Scientist: This site on a Streptococcus addiction module toxin mixes greasy side chains with charged ones and an exposed strand edge. How does a 94-residue minibinder cover the grease while satisfying the polar groups?

The target is MRLEEYEIALARVVFHDKSGSKIRPILVIRHSDNAVFALSVTSQYQSKSVSIRQKYFRILDWVEAGLKKPSWVDTITVLKFRANTLKDLRVIGELTQRDKIRFVKFYKEAFKEKDS

The starting binder is NEYELNENFEKLSEEEAKKISFEIRPKFGTKLYEELSKRVKSLKVSEEIKEKVKELNYYFDIFRNGKLSAKEKDKVLDIGVNLMEQIEELLAKQ

Predicted starting complex, target first:
């Protein structure tokens, strides 16, 4: 099954020391033959600095997107999931139309390029 | 902290993440346009919405087929996204 842009999926993240794992939501941004690229989705917003929070996109319709708590997309952190891990991804929803529009507008502002 | 993000995936560097973001933003906008276009075709819409859809189609044609720099393409994409937002707002009032 191919993952689509704007889809919300759950990903299993294995701890570096292999002591366990946890389930983390992600926003799919690209699916190629070898990899899925995604942004991290988190409910941990208030613990971040002001400058970091400016790059966190608030999902207004998080219930409709399949999430269980108020959530943000971390537009700084891009994750690459290799093809051998695609079975560990489970789609739970998709951004609403208004959140998709807000995301495209937000994404440009978060990555403004310096002219020089 | 160190015990995350190691076996099944990797965290891209800030530079790599930026490149991926610039490559993908046009794709995000185009998918949104295609979804909205299909939805409007399936609905009875006001003349105001029809006129804005004509304007939207004009800008997405330029975006897809025009000989534009990357900056110009991004500017045209912004115009299209703002039009899509206006169309969604009008649809919600209809």
């Amino acid at each position: 099954m191919r993952l689509e842009e704007y889809e919300i999926a759950l990903a299993r993240v294995v701890f570096h020391d292999k002591s366990g794992s946890k389930i983390r939501p992600i926003l799919v941004i690209r699916h190629s033959d070898n990899a899925v690229f995604a942004l991290s989705v988190t409910s941990q917003y208030q613990s971040k600095s002001v400058s970091i929070r400016q790059k966190y996109f608030r999902i207004l319709d998080w219930v409709e997107a399949g999430l269980k708590k108020p959530s943000w997309v971390d537009t700084i952190t891009v994750l690459k999931f290799r093809a051998n891990t695609l079975k560990d991804l489970r789609v739970i929803g998709e951004l609403t139309q208004r959140d998709k529009i807000r995301f495209v507008k937000f994404y440009k502002e978060a990555f403004k390029e310096k002219d020089s | 902290n160190e015990y995350e993000l190691n076996e099944n995936f990797e965290k891209l560097s800030e530079e790599e993440a930026k490149k991926i973001s610039f490559e993908i933003r046009p794709k995000f906008g185009t998918k949104l346009y295609e979804e909205l276009s299909k939805r409007v075709k399936s609905l009875k819409v006001s003349e105001e919405i029809k006129e804005k859809v004509k304007e939207l189609n004009y800008y997405f044609d330029i975006f897809r087929n025009g000989k534009l720099s990357a900056k110009e393409k991004d500017k045209v994409l912004d115009i299209g996204v703002n039009l899509m937002e206006q169309i969604e707002e009008l649809l919600a009032k209809q």

Colleague: It pairs a loop with the strand and lays its first and third helices against the target. All structures and outcomes here are computed predictions, not measurements. Each trial alters the best binder so far, the template.

Scientist: Does binding rise after S21->N?

Colleague: No, predicted binding falls. In the binder's first helix, S21 nestles against target Y107 and F111. Asparagine keeps only Y107, suggesting that the larger side chain fits less well beside these rings.

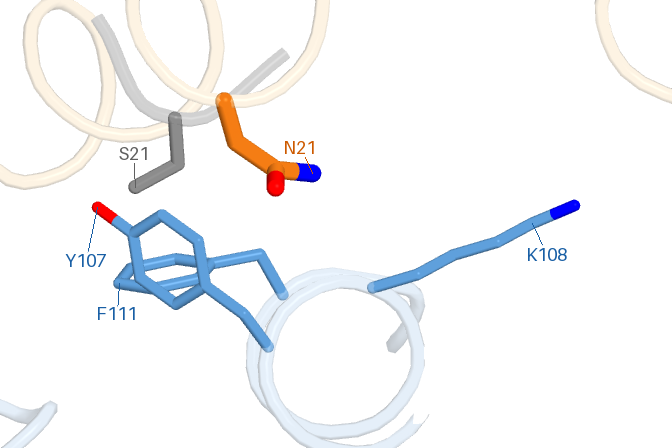
S21->N beside target Y107, K108 and F111, with the old side chain gray, the new orange and the target blue. These views use one predicted model apiece and draw its polar contacts as dashes; a bond that most other predictions lack is treated as absent in the text.

Scientist: I only have budget for improvements. Does E10->Q with K31->Y qualify?

Colleague: It doesn't; modelled binding goes down. Loop position 10 keeps its backbone hydrogen bond to target K80 but loses the salt bridge. Helix position 31 trades bridges to target E4 and E5 for packing against Y6 and K100. Either lost charge could matter.

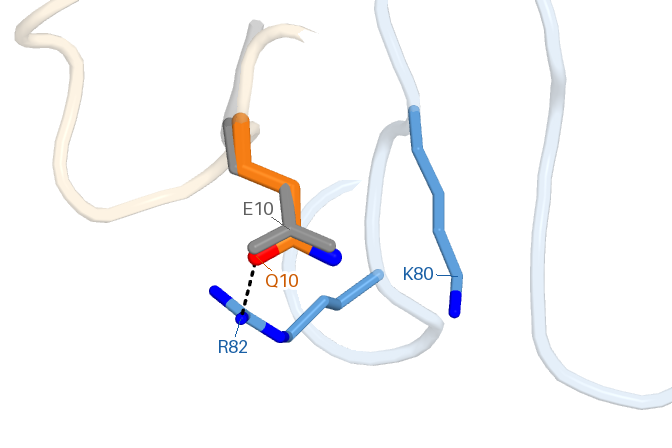
E10->Q beside target K80 and R82.

Scientist: Is the interaction likely to be reinforced by L32->S?

Colleague: No, likely undermined. This first-helix leucine rests on target K100 and I101. Serine instead hydrogen-bonds to target Q97 and the binder shifts, so the hydrocarbon probably helps seat the helix.

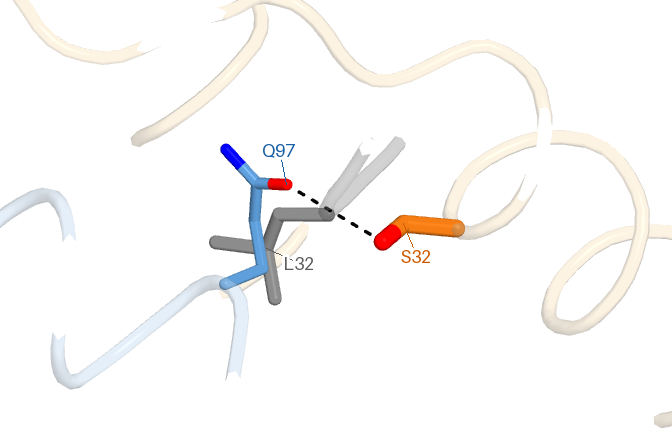
L32->S near target Q97, with the old binder overlaid on the new pose.

Scientist: Does binding rise after R25->A?

Colleague: Yes, it is predicted to rise, making this the template. From the first helix, arginine touches target V104, Y107 and K108 and hydrogen-bonds to V104's backbone. Alanine keeps only K108, but binder F22 and I24 gain target F111 and F103, respectively. Less bulk may let its neighbours settle.

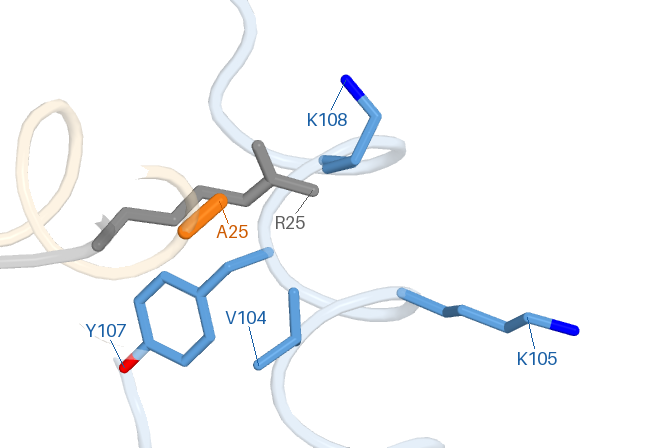
R25->A beside target V104, Y107 and K108.

Scientist: Does N8->V qualify as an improvement?

Colleague: It doesn't; computed binding goes down. The loop asparagine only grazes the target, whereas valine meets target V13 and F81. However, binder K31 and E35 each lose a salt bridge, which may outweigh the local gain.

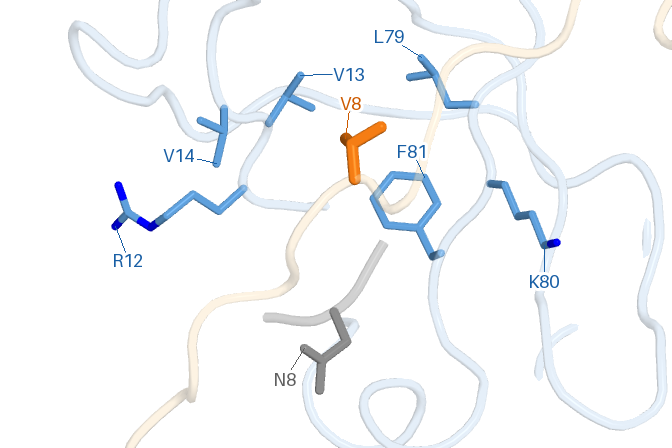
N8->V near target V13 and F81, with the old binder overlaid on the new pose.

Scientist: Are F9->L and R39->W together likely to reinforce the interaction?

Colleague: No, likely severely undermined. Loop residue F9 sits against target V13, L79 and F81, while first-helix R39 only brushes target Q97. The variant cannot be placed reliably, so its contacts are unknown. Losing the aromatic anchor is a plausible cause, but the swaps aren't separated.

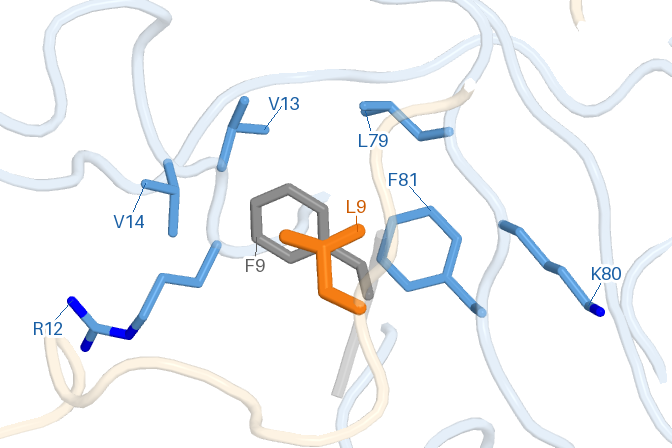
F9->L beside target V13, L79 and F81.

Scientist: Does binding rise after F22->P with L32->D?

Colleague: No, predicted binding falls sharply, leaving no trustworthy placement. In the template, F22 touches target F111 and K112, and L32 touches target Y6, K100 and I101. Proline can disrupt the helix, and aspartate is costly to bury; either could be responsible.

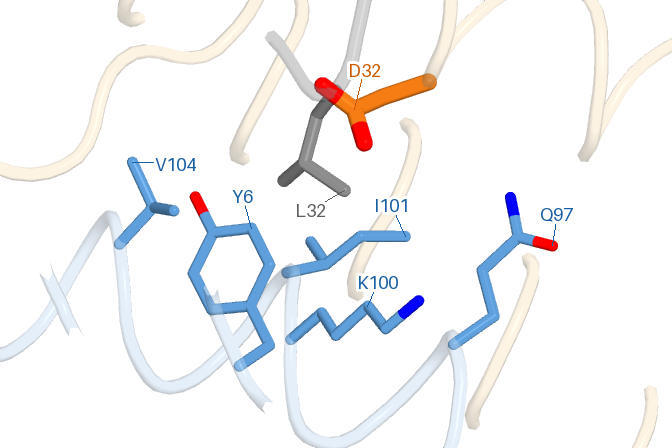
L32->D beside target Y6, K100 and I101.

Scientist: Is N8->Q worth my budget?

Colleague: It isn't; modelled binding is flat. Glutamine reaches further than the loosely engaged asparagine, hydrogen-bonding to target R12's backbone and contacting target T85. That bond may merely replace one to water. The template keeps N8.

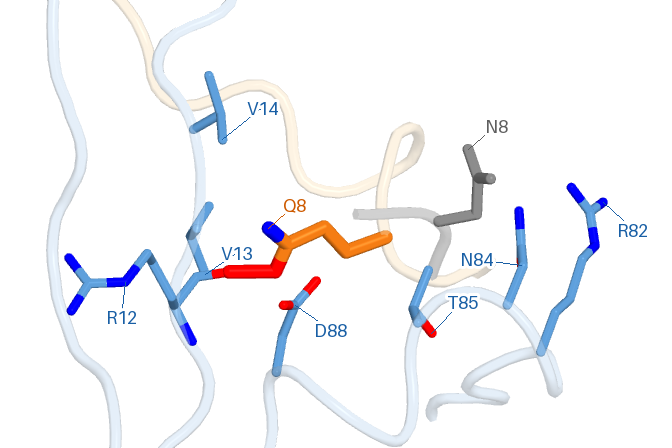
N8->Q beside target R12 and T85.

Scientist: Is the interaction likely to be reinforced by F22->Y with I24->A?

Colleague: No, likely left as is. Position 22 largely releases target F111 and K112, and position 24 largely releases target I29, F103 and Y107. Binder K18 picks up target F111 and binder S21 hydrogen-bonds to target Y107, perhaps compensating.

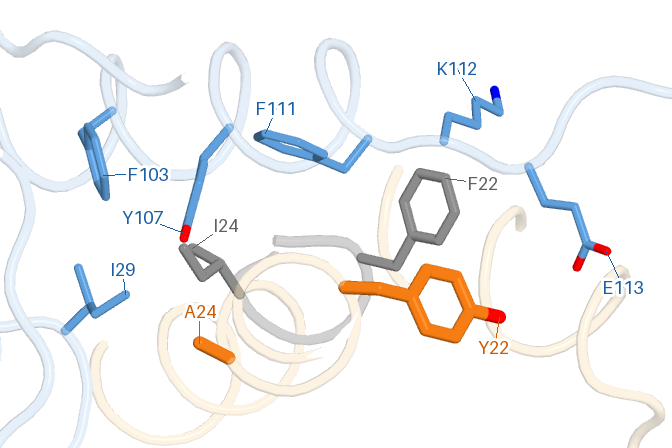
I24->A and F22->Y beside target I29, F103, Y107 and F111.

Scientist: Does binding rise after E88->D?

Colleague: No, it is expected to fall. The shorter third-helix acid keeps target I101 and adds R98. Elsewhere, salt bridges to target K112 appear, but binder F22 and I24 lose packing on target F111 and F103, possibly a poor exchange.

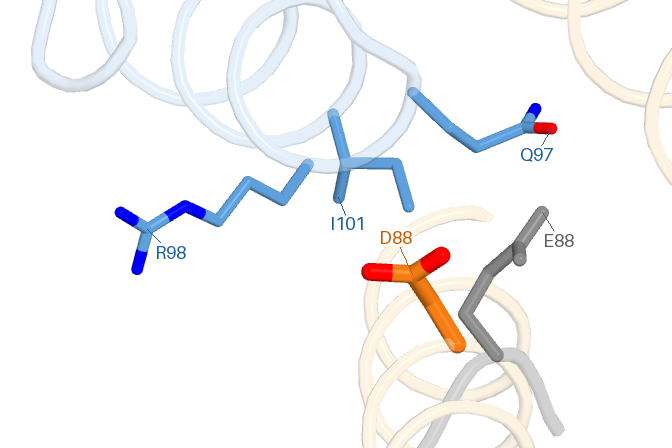
E88->D beside target Q97, R98 and I101.

Scientist: Does F28->Q qualify for the budget?

Colleague: It qualifies; predicted binding goes up, and the swap joins the template. The first-helix phenylalanine touches target E5, Y6, I29 and F103, while glutamine keeps only Y6. Meanwhile binder A17 and K18 gain target F111, and binder S21 hydrogen-bonds to target Y107's backbone. The benefit may lie there, since the local contacts don't explain it.

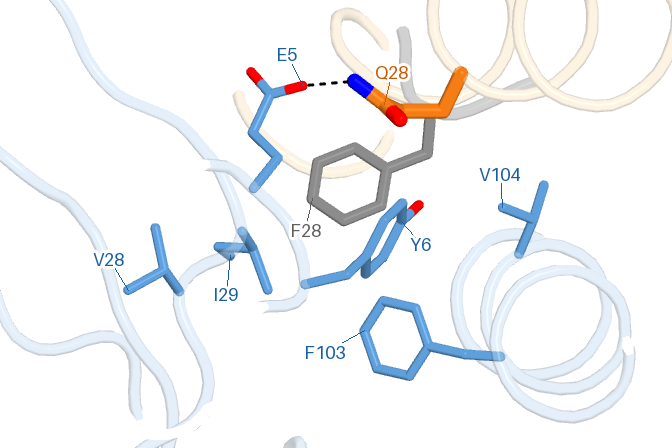
F28->Q beside target E5, Y6, I29 and F103.

Scientist: Is I20->E likely to reinforce the interaction?

Colleague: No, likely greatly undermined. This first-helix isoleucine lies against target F37. Glutamate still touches that ring and adds a salt bridge to target R30, but binder S21 loses its hydrogen bond to target Y107. The bridge probably cannot repay putting charge against a greasy surface.

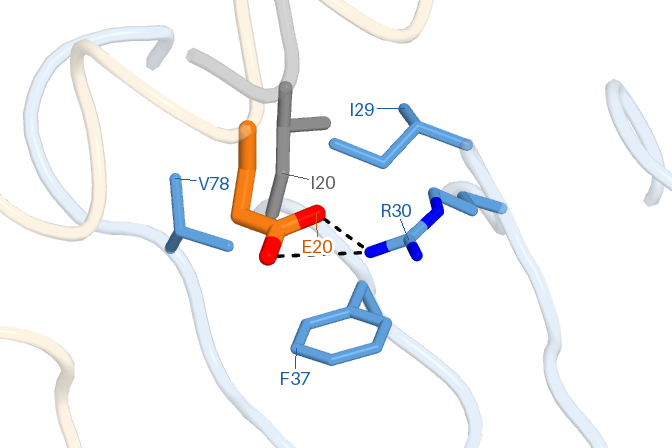
I20->E beside target R30 and F37.

Scientist: Does binding rise after Y3->I with S21->I?

Colleague: No, computed binding falls. Loop residue Y3 covers target V13, F15 and R24, a patch isoleucine scarcely reaches. Binder I21 still meets target Y107 and F111 but lacks the hydroxyl to bond with Y107's backbone. Either loss could contribute.

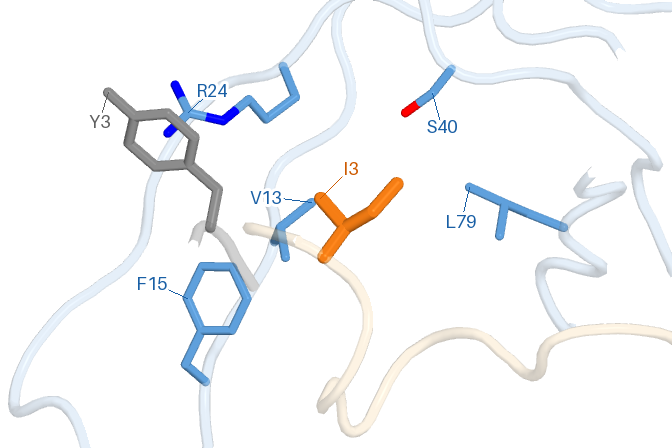
Y3->I near target V13, F15 and R24, with the old binder overlaid on the new pose.

Scientist: Does Q28->W qualify as an improvement?

Colleague: It doesn't; predicted binding is flat, so Q28 stays. Beyond glutamine's contact with target Y6, tryptophan reaches target I29, F103 and V104 and hydrogen-bonds to E5. Both side chains can donate hydrogen bonds, unlike phenylalanine, which may matter more here than size.

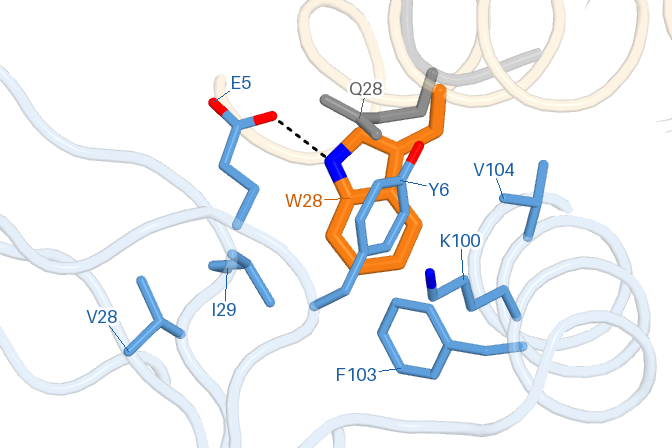
Q28->W beside target E5, Y6, I29, F103 and V104.

Scientist: Is the interaction likely to be reinforced by E35->Y?

Colleague: No, likely unchanged. This first-helix position exchanges a hydrogen bond with target Q97 for packing against the same residue, apparently an even trade.

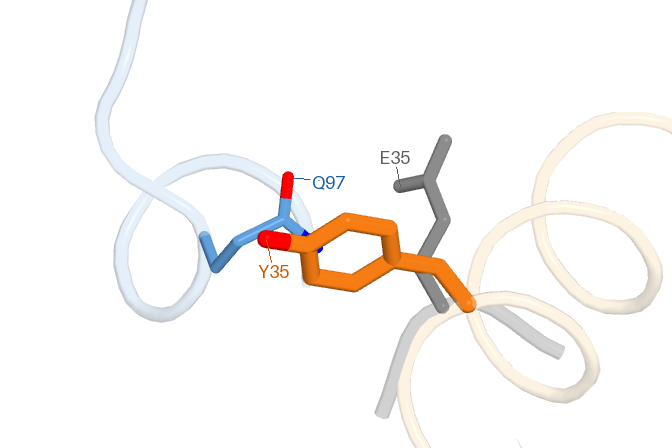
E35->Y beside target Q97.

Scientist: Does binding rise after E2->Q with I24->Y?

Colleague: Yes, modelled binding rises, and both enter the template. Loop position 2 has no lasting target contact either way. Binder I24 touches target I29, R30 and Y107, whereas tyrosine spans Y6, I29, F103, V104 and Y107. A ring filling that hydrophobic patch is the likelier cause, though neither swap is tested alone.

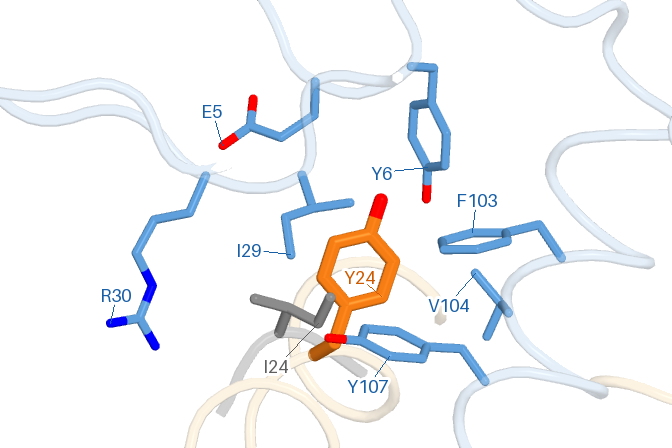
I24->Y beside target Y6, I29, F103, V104 and Y107.

Scientist: Does A25->R earn a place in the budget?

Colleague: It doesn't; predicted binding drops steeply. Arginine keeps alanine's contact with target K108 and restores the hydrogen bond to target V104's backbone, but binder Y24 and L32 both lose V104. As in the earlier comparison, arginine seems to obstruct its neighbours' packing.

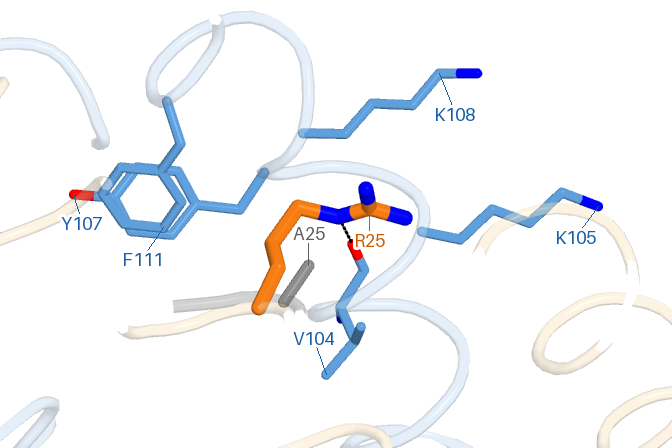
A25->R beside target V104, Y107 and K108.

Scientist: Which design is best overall?

Colleague: The one carrying E2->Q, I24->Y, R25->A and F28->Q. It is predicted to bind far better than the start, with a confidently modelled interface.

Its sequence is NQYELNENFEKLSEEEAKKISFEYAPKQGTKLYEELSKRVKSLKVSEEIKEKVKELNYYFDIFRNGKLSAKEKDKVLDIGVNLMEQIEELLAKQ

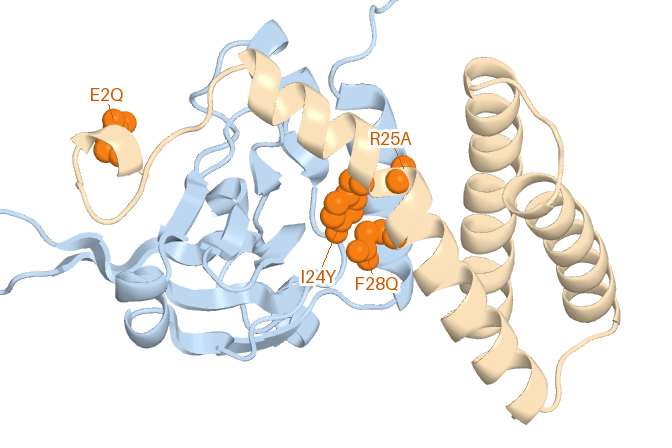
The final complex, with the target pale blue, the binder pale orange and side chains changed from the start as orange spheres.

Scientist: What does this target want from a binder?

Colleague: The predictions favor a first helix with hydrophobic I20 against target F37, aromatic Y24 in the patch around target F103, and hydrophobic L32 against target I101. They favor small residues between these, with binder S21 bonding to target Y107's backbone and binder A25 leaving room. Position 28 accepts glutamine or tryptophan.

The modelled loop holds F9 against target V13 and F81, while binder E10 and L12 pair their backbones with target K80 and V78. Third-helix acids D74, D78 and E85 meet target lysines.

The predictions disfavor glutamate at binder position 20, asparagine at 21, arginine at 25, serine at 32, valine at 8 and a shorter acid at 88. Above all, they discourage gaining a local contact at the expense of the surrounding fit.